Researcher: The target is a bacterial prophage antirepressor, possibly a single domain of it: MITKELTKISIFHGAQIRRIFFGNEWWFSVVDVISFLTDSKKPRDYWHRMKIREKSTSEVQLSTICRQFKLPASDGKNRETDCANTQGLFRIIQAILSPKAEPFKIWLAKVGKERIDEIENPELAIDRAKSLYEKKGYPKEKPIQFYLLKSLLS

The starting design is a 67-residue minibinder: QEELSPRERRIFEASDRFGDAIMELLAFFASRGESEGEDEEELEEEAEEMAAEIERLSAEYQQLLAQ

The two are predicted to dock like this:
């Protein structure tokens, strides 16, 4: 079991996205993802305004799904940085008001509907798992949609 | 900083590939927000394939943890 914080900085499609491995899951720098999914020149300010907006309009405290980790900043010094695991990150992306984030939101809605349809007709889940298994050799025990929505890091 | 054992290194490397796959999924959708006129059906299939890869990597990682 890995008990230490292990930091990684990735160059990803021309952008730096910092992440840290803690508690057997990845935690991604929220401001780095916001910078990637928006055209904001001030992603820290964007994140701050998102937190205020969500609290005032929906009484949702986005900070409660984040943890702070010390990550290397642009000046080389480690600074406290809001990070989210995959589930928290997907929730934060739903609050992003940007054309870059919209295709992801639409796709999540589609996956959610497919999950509901499968409650009504479980054969749909079995058929989809069989199709993906035949293409990729995926193990039969957990449906892909379930992993994507609920347990991508847990 | 603590040095990783061979088992811990395998676990970290498996989870690292999973982390990369998450970022690829986000990048795929971000590029779609900048363009229009793409075949929606083919793009949805690509997204499902990326999700399947993420699940495979997660399963490998969880399997290593269980050992």
């Amino acid at each position: 079991m890995i008990t230490k914080e292990l930091t990684k900085i990735s160059i990803f499609h021309g952008a730096q996205i910092r992440r840290i491995f803690f508690g057997n899951e990845w935690w991604f720098s929220v401001v780095d993802v916001i910078s990637f999914l928006t055209d904001s020149k001030k992603p820290r300010d964007y994140w701050h305004r998102m937190k205020i907006r969500e609290k005032s309009t929906s009484e949702v405290q986005l900070s409660t799904i984040c943890r702070q980790f010390k990550l290397p900043a642009s000046d080389g010094k480690n600074r406290e940085t809001d990070c989210a695991n995959t589930q928290g990150l997907f929730r934060i992306i739903q609050a992003i008001l940007s054309p870059k984030a919209e295709p992801f939101k639409i796709w999540l809605a589609k996956v959610g509907k497919e999950r509901i349809d499968e409650i009504e007709n479980p054969e749909l889940a079995i058929d989809r798992a069989k199709s993906l298994y035949e293409k990729k050799g995926y193990p039969k025990e957990k449906p892909i949609q379930f992993y994507l929505l609920k347990s991508l890091l847990s | 900083q603590e040095e990783l054992s061979p088992r811990e290194r395998r676990i970290f490397e498996a989870s690292d590939r999973f982390g990369d796959a998450i970022m690829e999924l986000l990048a795929f959708f971000a590029s779609r927000g900048e363009s229009e006129g793409e075949d929606e059906e083919e793009l949805e299939e690509e997204a499902e394939e990326m999700a399947a890869e993420i699940e495979r990597l997660s399963a490998e990682y969880q399997q290593l943890l269980a050992q």

What is the site like?

Modeller: It spans target strands bearing F21, W26 and F28 and helices bearing F36, F104 and W107, with several lysines and arginines nearby. Every structure and binding outcome here comes from computation, not experiment.

Researcher: Each round edits the best design so far, the template. What does D16→W do in the binder's first helix?

Modeller: The aspartate lies against target W26 and forms salt bridges with K8 and R19. Predicted binding is reduced. The variant cannot be placed reliably, so blaming bulk is only a guess.

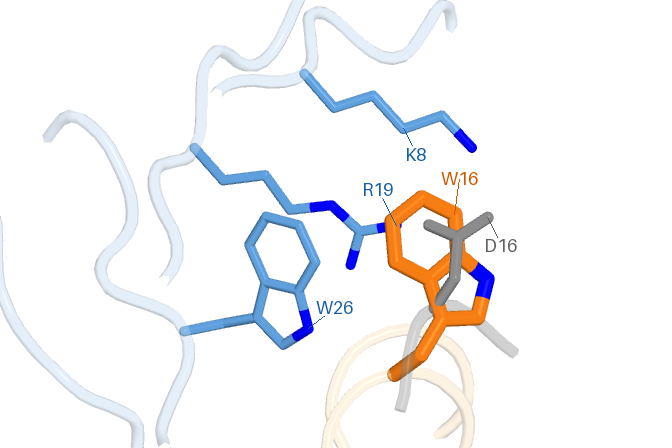
D16→W, with the old side chain gray, the new one orange, and target K8, R19 and W26 blue. Only one of the repeated predictions is pictured each time, with dashes for its possible hydrogen bonds; the text goes by what most predictions agree on, which may be fewer bonds.

Researcher: And R32→A/E55→N, one swap in each helix?

Modeller: Binder R32 rests on target P103, while E55 grazes target Y147. Predicted binding is unchanged, so the template stays. Neither replacement holds a contact, suggesting the originals contribute little.

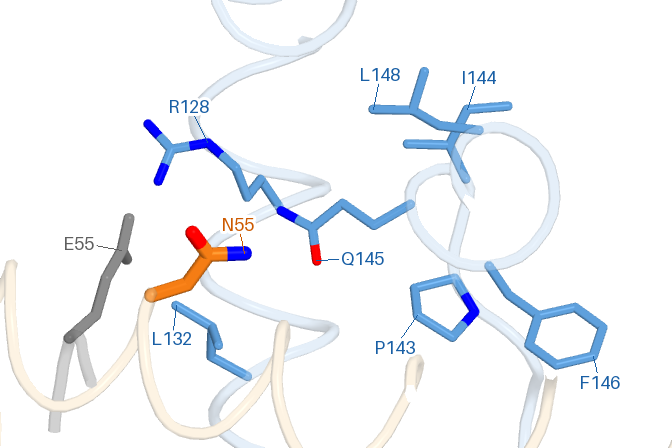
E55→N, with target residues including R128, L132 and F146.

Researcher: What about E2→L/D16→T?

Modeller: E2, in the binder's opening loop, only brushes target K4, and D16 has its salt bridges. This pair ranks far better and becomes the template. L2 settles against target K4 and L6, and T16 hydrogen-bonds to target W26. Binder I11 and F18 gain contacts, while S15 and G19 lose backbone hydrogen bonds. Added nonpolar contact and a compact polar residue may both help, but neither swap is isolated.

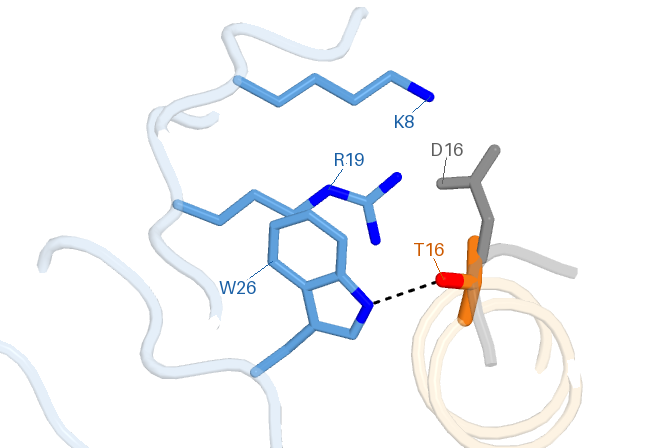
D16→T beside target K8, R19 and W26.

Researcher: How does the neighbouring swap S15→N fare?

Modeller: The serine touches target F21. Predicted affinity rises, and the swap is kept. Asparagine retains that contact, reaches target E25 and hydrogen-bonds to the backbone of W26. Its longer amide side chain probably suits the exposed strand.

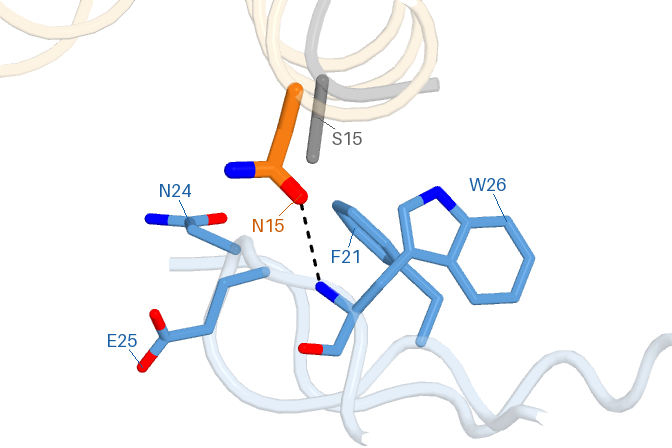
S15→N with target F21, N24, E25 and W26.

Researcher: What happens with E8→M/F18→T/G19→E, all in the first helix?

Modeller: Beforehand, these positions respectively meet target I2, T86 and, faintly, F28. The variant ranks level with the template. E19 lies against target W26 and F28 and hydrogen-bonds to T86, but binder T18 loses contact and M8 only skims target N24. Gains and losses may cancel.

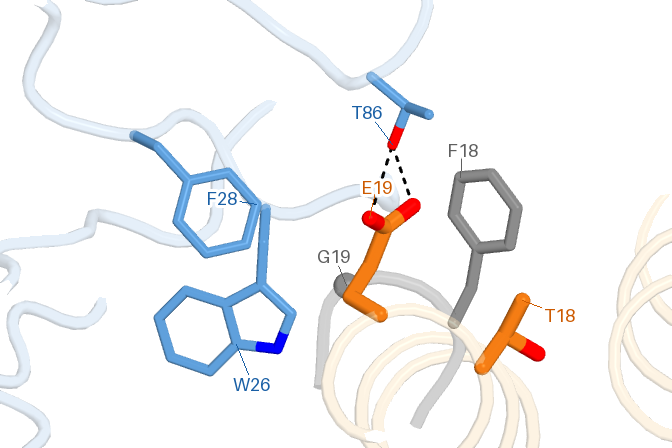
G19→E and F18→T near target W26, F28 and T86.

Researcher: And E8→N/E24→N/E48→Y?

Modeller: E8 touches target I2, E24 hydrogen-bonds to target H13, and E48, in the second helix, pairs with target K110. The result is a poorer predicted binder. Those interactions go, leaving binder N24 faintly touching target F12 and H13, and Y48 grazing target R128. The losses may add up, though no single swap can be blamed.

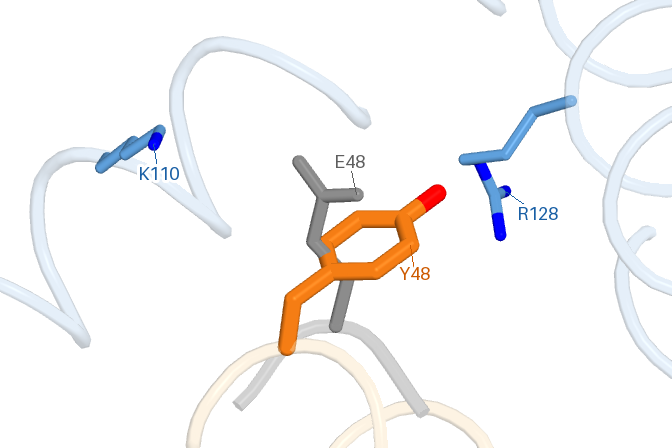
E48→Y with target K110 and R128.

Researcher: What does N15→F/M23→W do?

Modeller: N15 has its bond to the target backbone, and M23, further along the first helix, sits against target F12 and F28. Predicted affinity falls sharply. No dependable bound arrangement emerges; one or both large rings may crowd the interface.

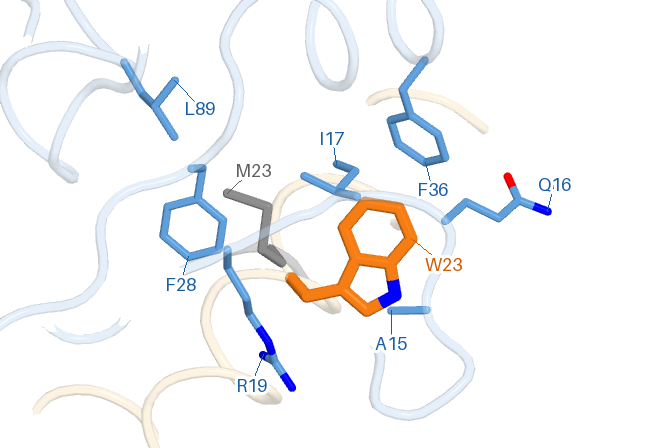
M23→W among target residues including I17, F28, F36 and L89.

Researcher: How about S31→E?

Modeller: This first-helix serine has no stable partner. The ranking holds steady. Glutamate adds a hydrogen bond to target H13, perhaps worth little in competition with water.

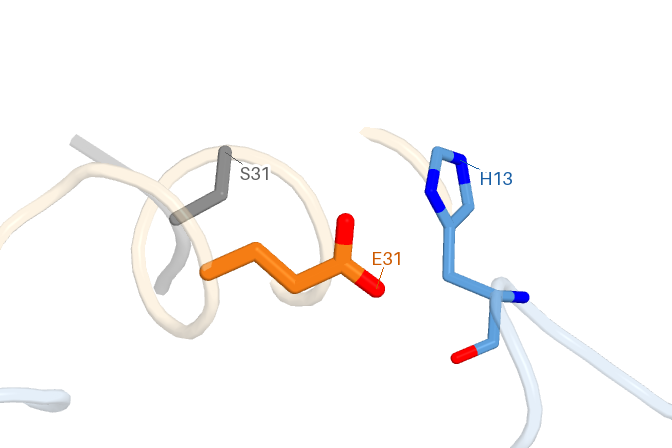
S31→E beside target H13.

Researcher: And L2→H/F12→L/A52→K?

Modeller: Binder L2 meets target K4, binder F12 nestles among target L6, F21 and W26, and second-helix A52 touches target L132. Predicted binding is unchanged. Each replacement keeps those partners, although the binder shifts and loses its E48 salt bridge. Leucine appears able to cover the same hydrophobic patch as phenylalanine.

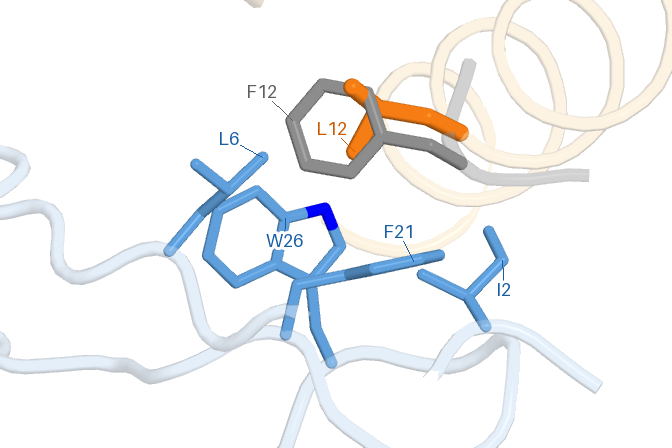
F12→L with target I2, L6, F21 and W26.

Researcher: What comes of F12→Y/G19→T/A27→G?

Modeller: Along the first helix, F12 occupies that patch, G19 brushes target F28, and A27 contacts target H13 and F36. The variant scores above the template and replaces it. Y12 keeps the same partners, T19 rests against target F28, and G27 makes lighter contact, while binder L26 gains target L37. Threonine may fill a gap and glycine may let the helix settle, but the credit belongs to the set.

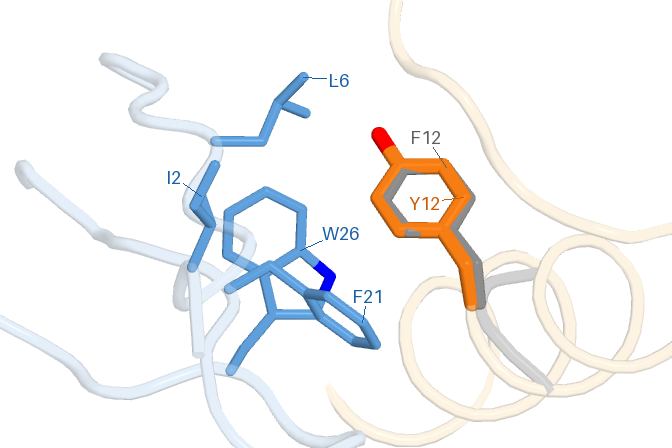
F12→Y with target I2, L6, F21 and W26.

Researcher: What about L26→I/E48→R?

Modeller: L26, in the first helix, lies among target L37, I93 and F104, and E48 pairs with target K110. Predicted affinity stays about the same. Isoleucine keeps the hydrophobic contacts. Arginine puts positive charge beside K110, possibly offset by new salt bridges from binder E45 and E49 to target K135.

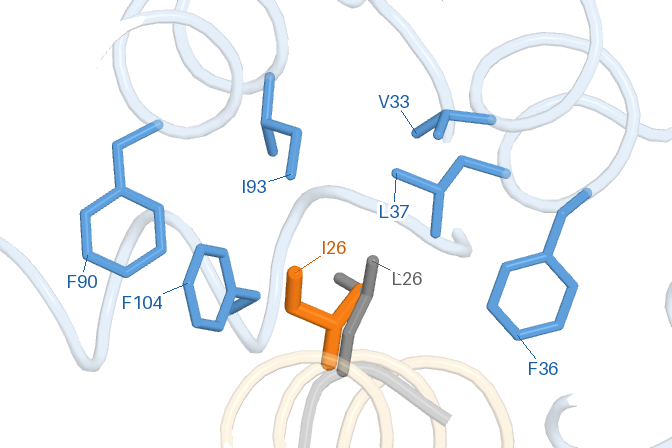
L26→I among target residues including L37, I93 and F104.

Researcher: And M23→F/L26→I/F29→G?

Modeller: M23 and L26 sit as described, and binder F29 covers target P103, F104 and W107. This ranks neither better nor worse. F23 additionally reaches target I17, V33 and L89, and I26 trades target I93 for F36, while G29 gives up most contact. Fuller packing at 23 may compensate for the missing ring.

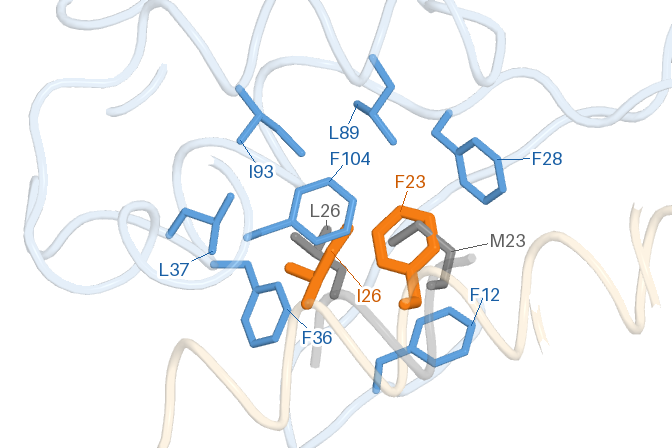
M23→F and L26→I with target residues including F12, F28, L37 and F104.

Researcher: How does A51→T fare in the second helix?

Modeller: The alanine touches target W107. Predicted binding is unchanged. Threonine keeps that contact and adds a hydrogen bond to it; the contacts don't explain why no gain follows.

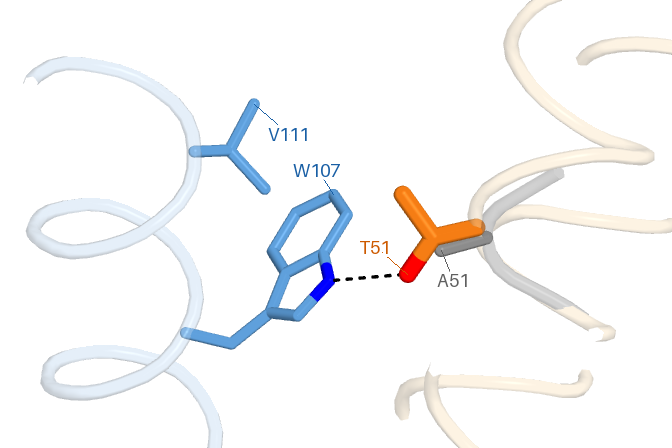
A51→T beside target W107 and V111.

Researcher: What happens with N15→A/M23→F?

Modeller: N15 engages target F21, E25 and the W26 backbone, and M23 meets target F12 and F28. The variant scores alongside the template. Alanine keeps only F21, whereas phenylalanine spreads across more hydrophobic residues, and binder T19 hydrogen-bonds to target R19. These gains may make up for the lost amide.

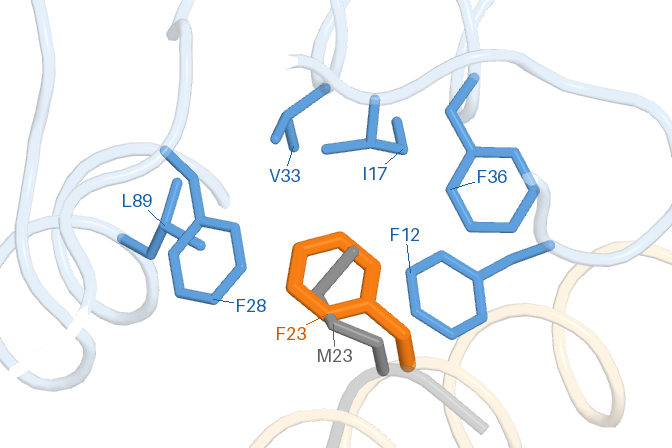
M23→F among target F12, I17, F28, V33, F36 and L89.

Researcher: And E48→K alone?

Modeller: That reverses the charge paired with target K110. Predicted affinity hardly moves. The lysine finds no lasting partner, so the salt bridge appears dispensable in this template.

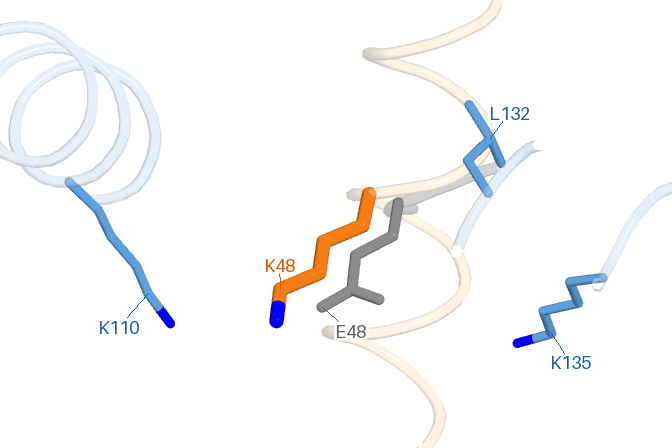
E48→K with target K110, L132 and K135.

Researcher: What does M23→F/F28→Y/L57→A do?

Modeller: M23 has its usual aromatic partners, binder F28 skims target H13, and second-helix L57 holds no contact. Predicted binding is unchanged. F23 again reaches further, Y28 still only skims, and A57 stays clear, while second-helix contacts rearrange. Broader contact at 23 seems insufficient to lift this combination.

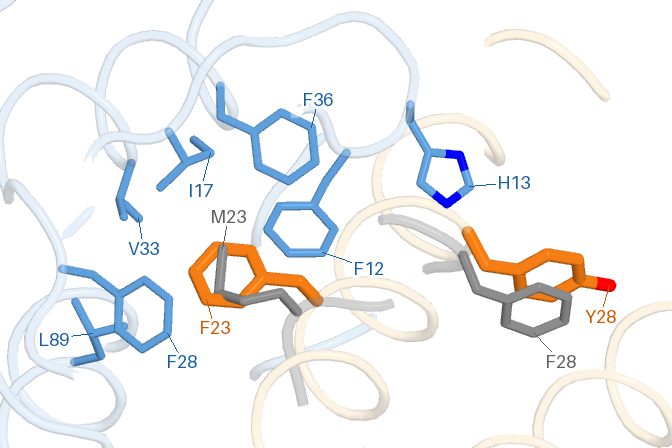
M23→F and F28→Y with target residues including F12, H13, F28 and L89.

Researcher: Which design is best overall?

Modeller: The one carrying E2→L/F12→Y/S15→N/D16→T/G19→T/A27→G, which ranks far better than the start and has a confidently predicted interface: QLELSPRERRIYEANTRFTDAIMELLGFFASRGESEGEDEEELEEEAEEMAAEIERLSAEYQQLLAQ

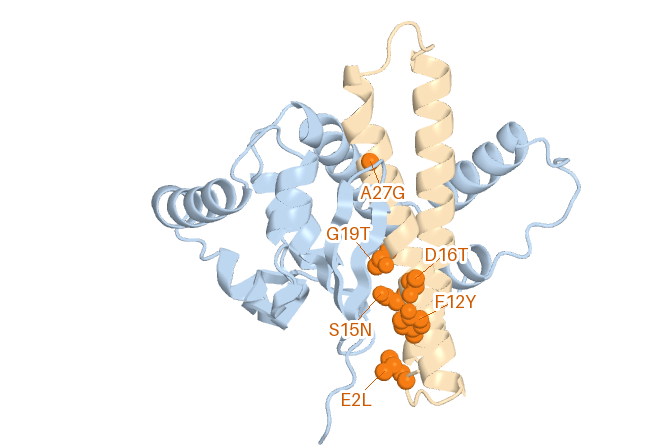
The final complex, with the target pale blue, the binder pale orange and side chains that differ from the start as orange spheres.

Researcher: So what does this target want from a binder?

Modeller: The predictions favor a first helix with a long hydrophobic face. Binder position 12 covers target L6, F21 and W26, and accepts tyrosine, phenylalanine or leucine. Methionine or phenylalanine at 23 meets target F12 and F28, leucine or isoleucine at 26 meets target L37 and F104, and binder L25 and F29 cover target W107.

Beside target W26, they favor compact hydrogen-bonding residues: asparagine at 15, the only gain shown by a lone swap, and threonine at 16. That threonine, like binder L2, Y12, T19 and G27, has support only in combination.

The predictions argue against tryptophan at 16, phenylalanine at 15 together with tryptophan at 23, and stripping the contacts at 8, 24 and 48 at once. Extra hydrogen bonds at 31 or 51, and the charge at 48, make little difference to predicted binding.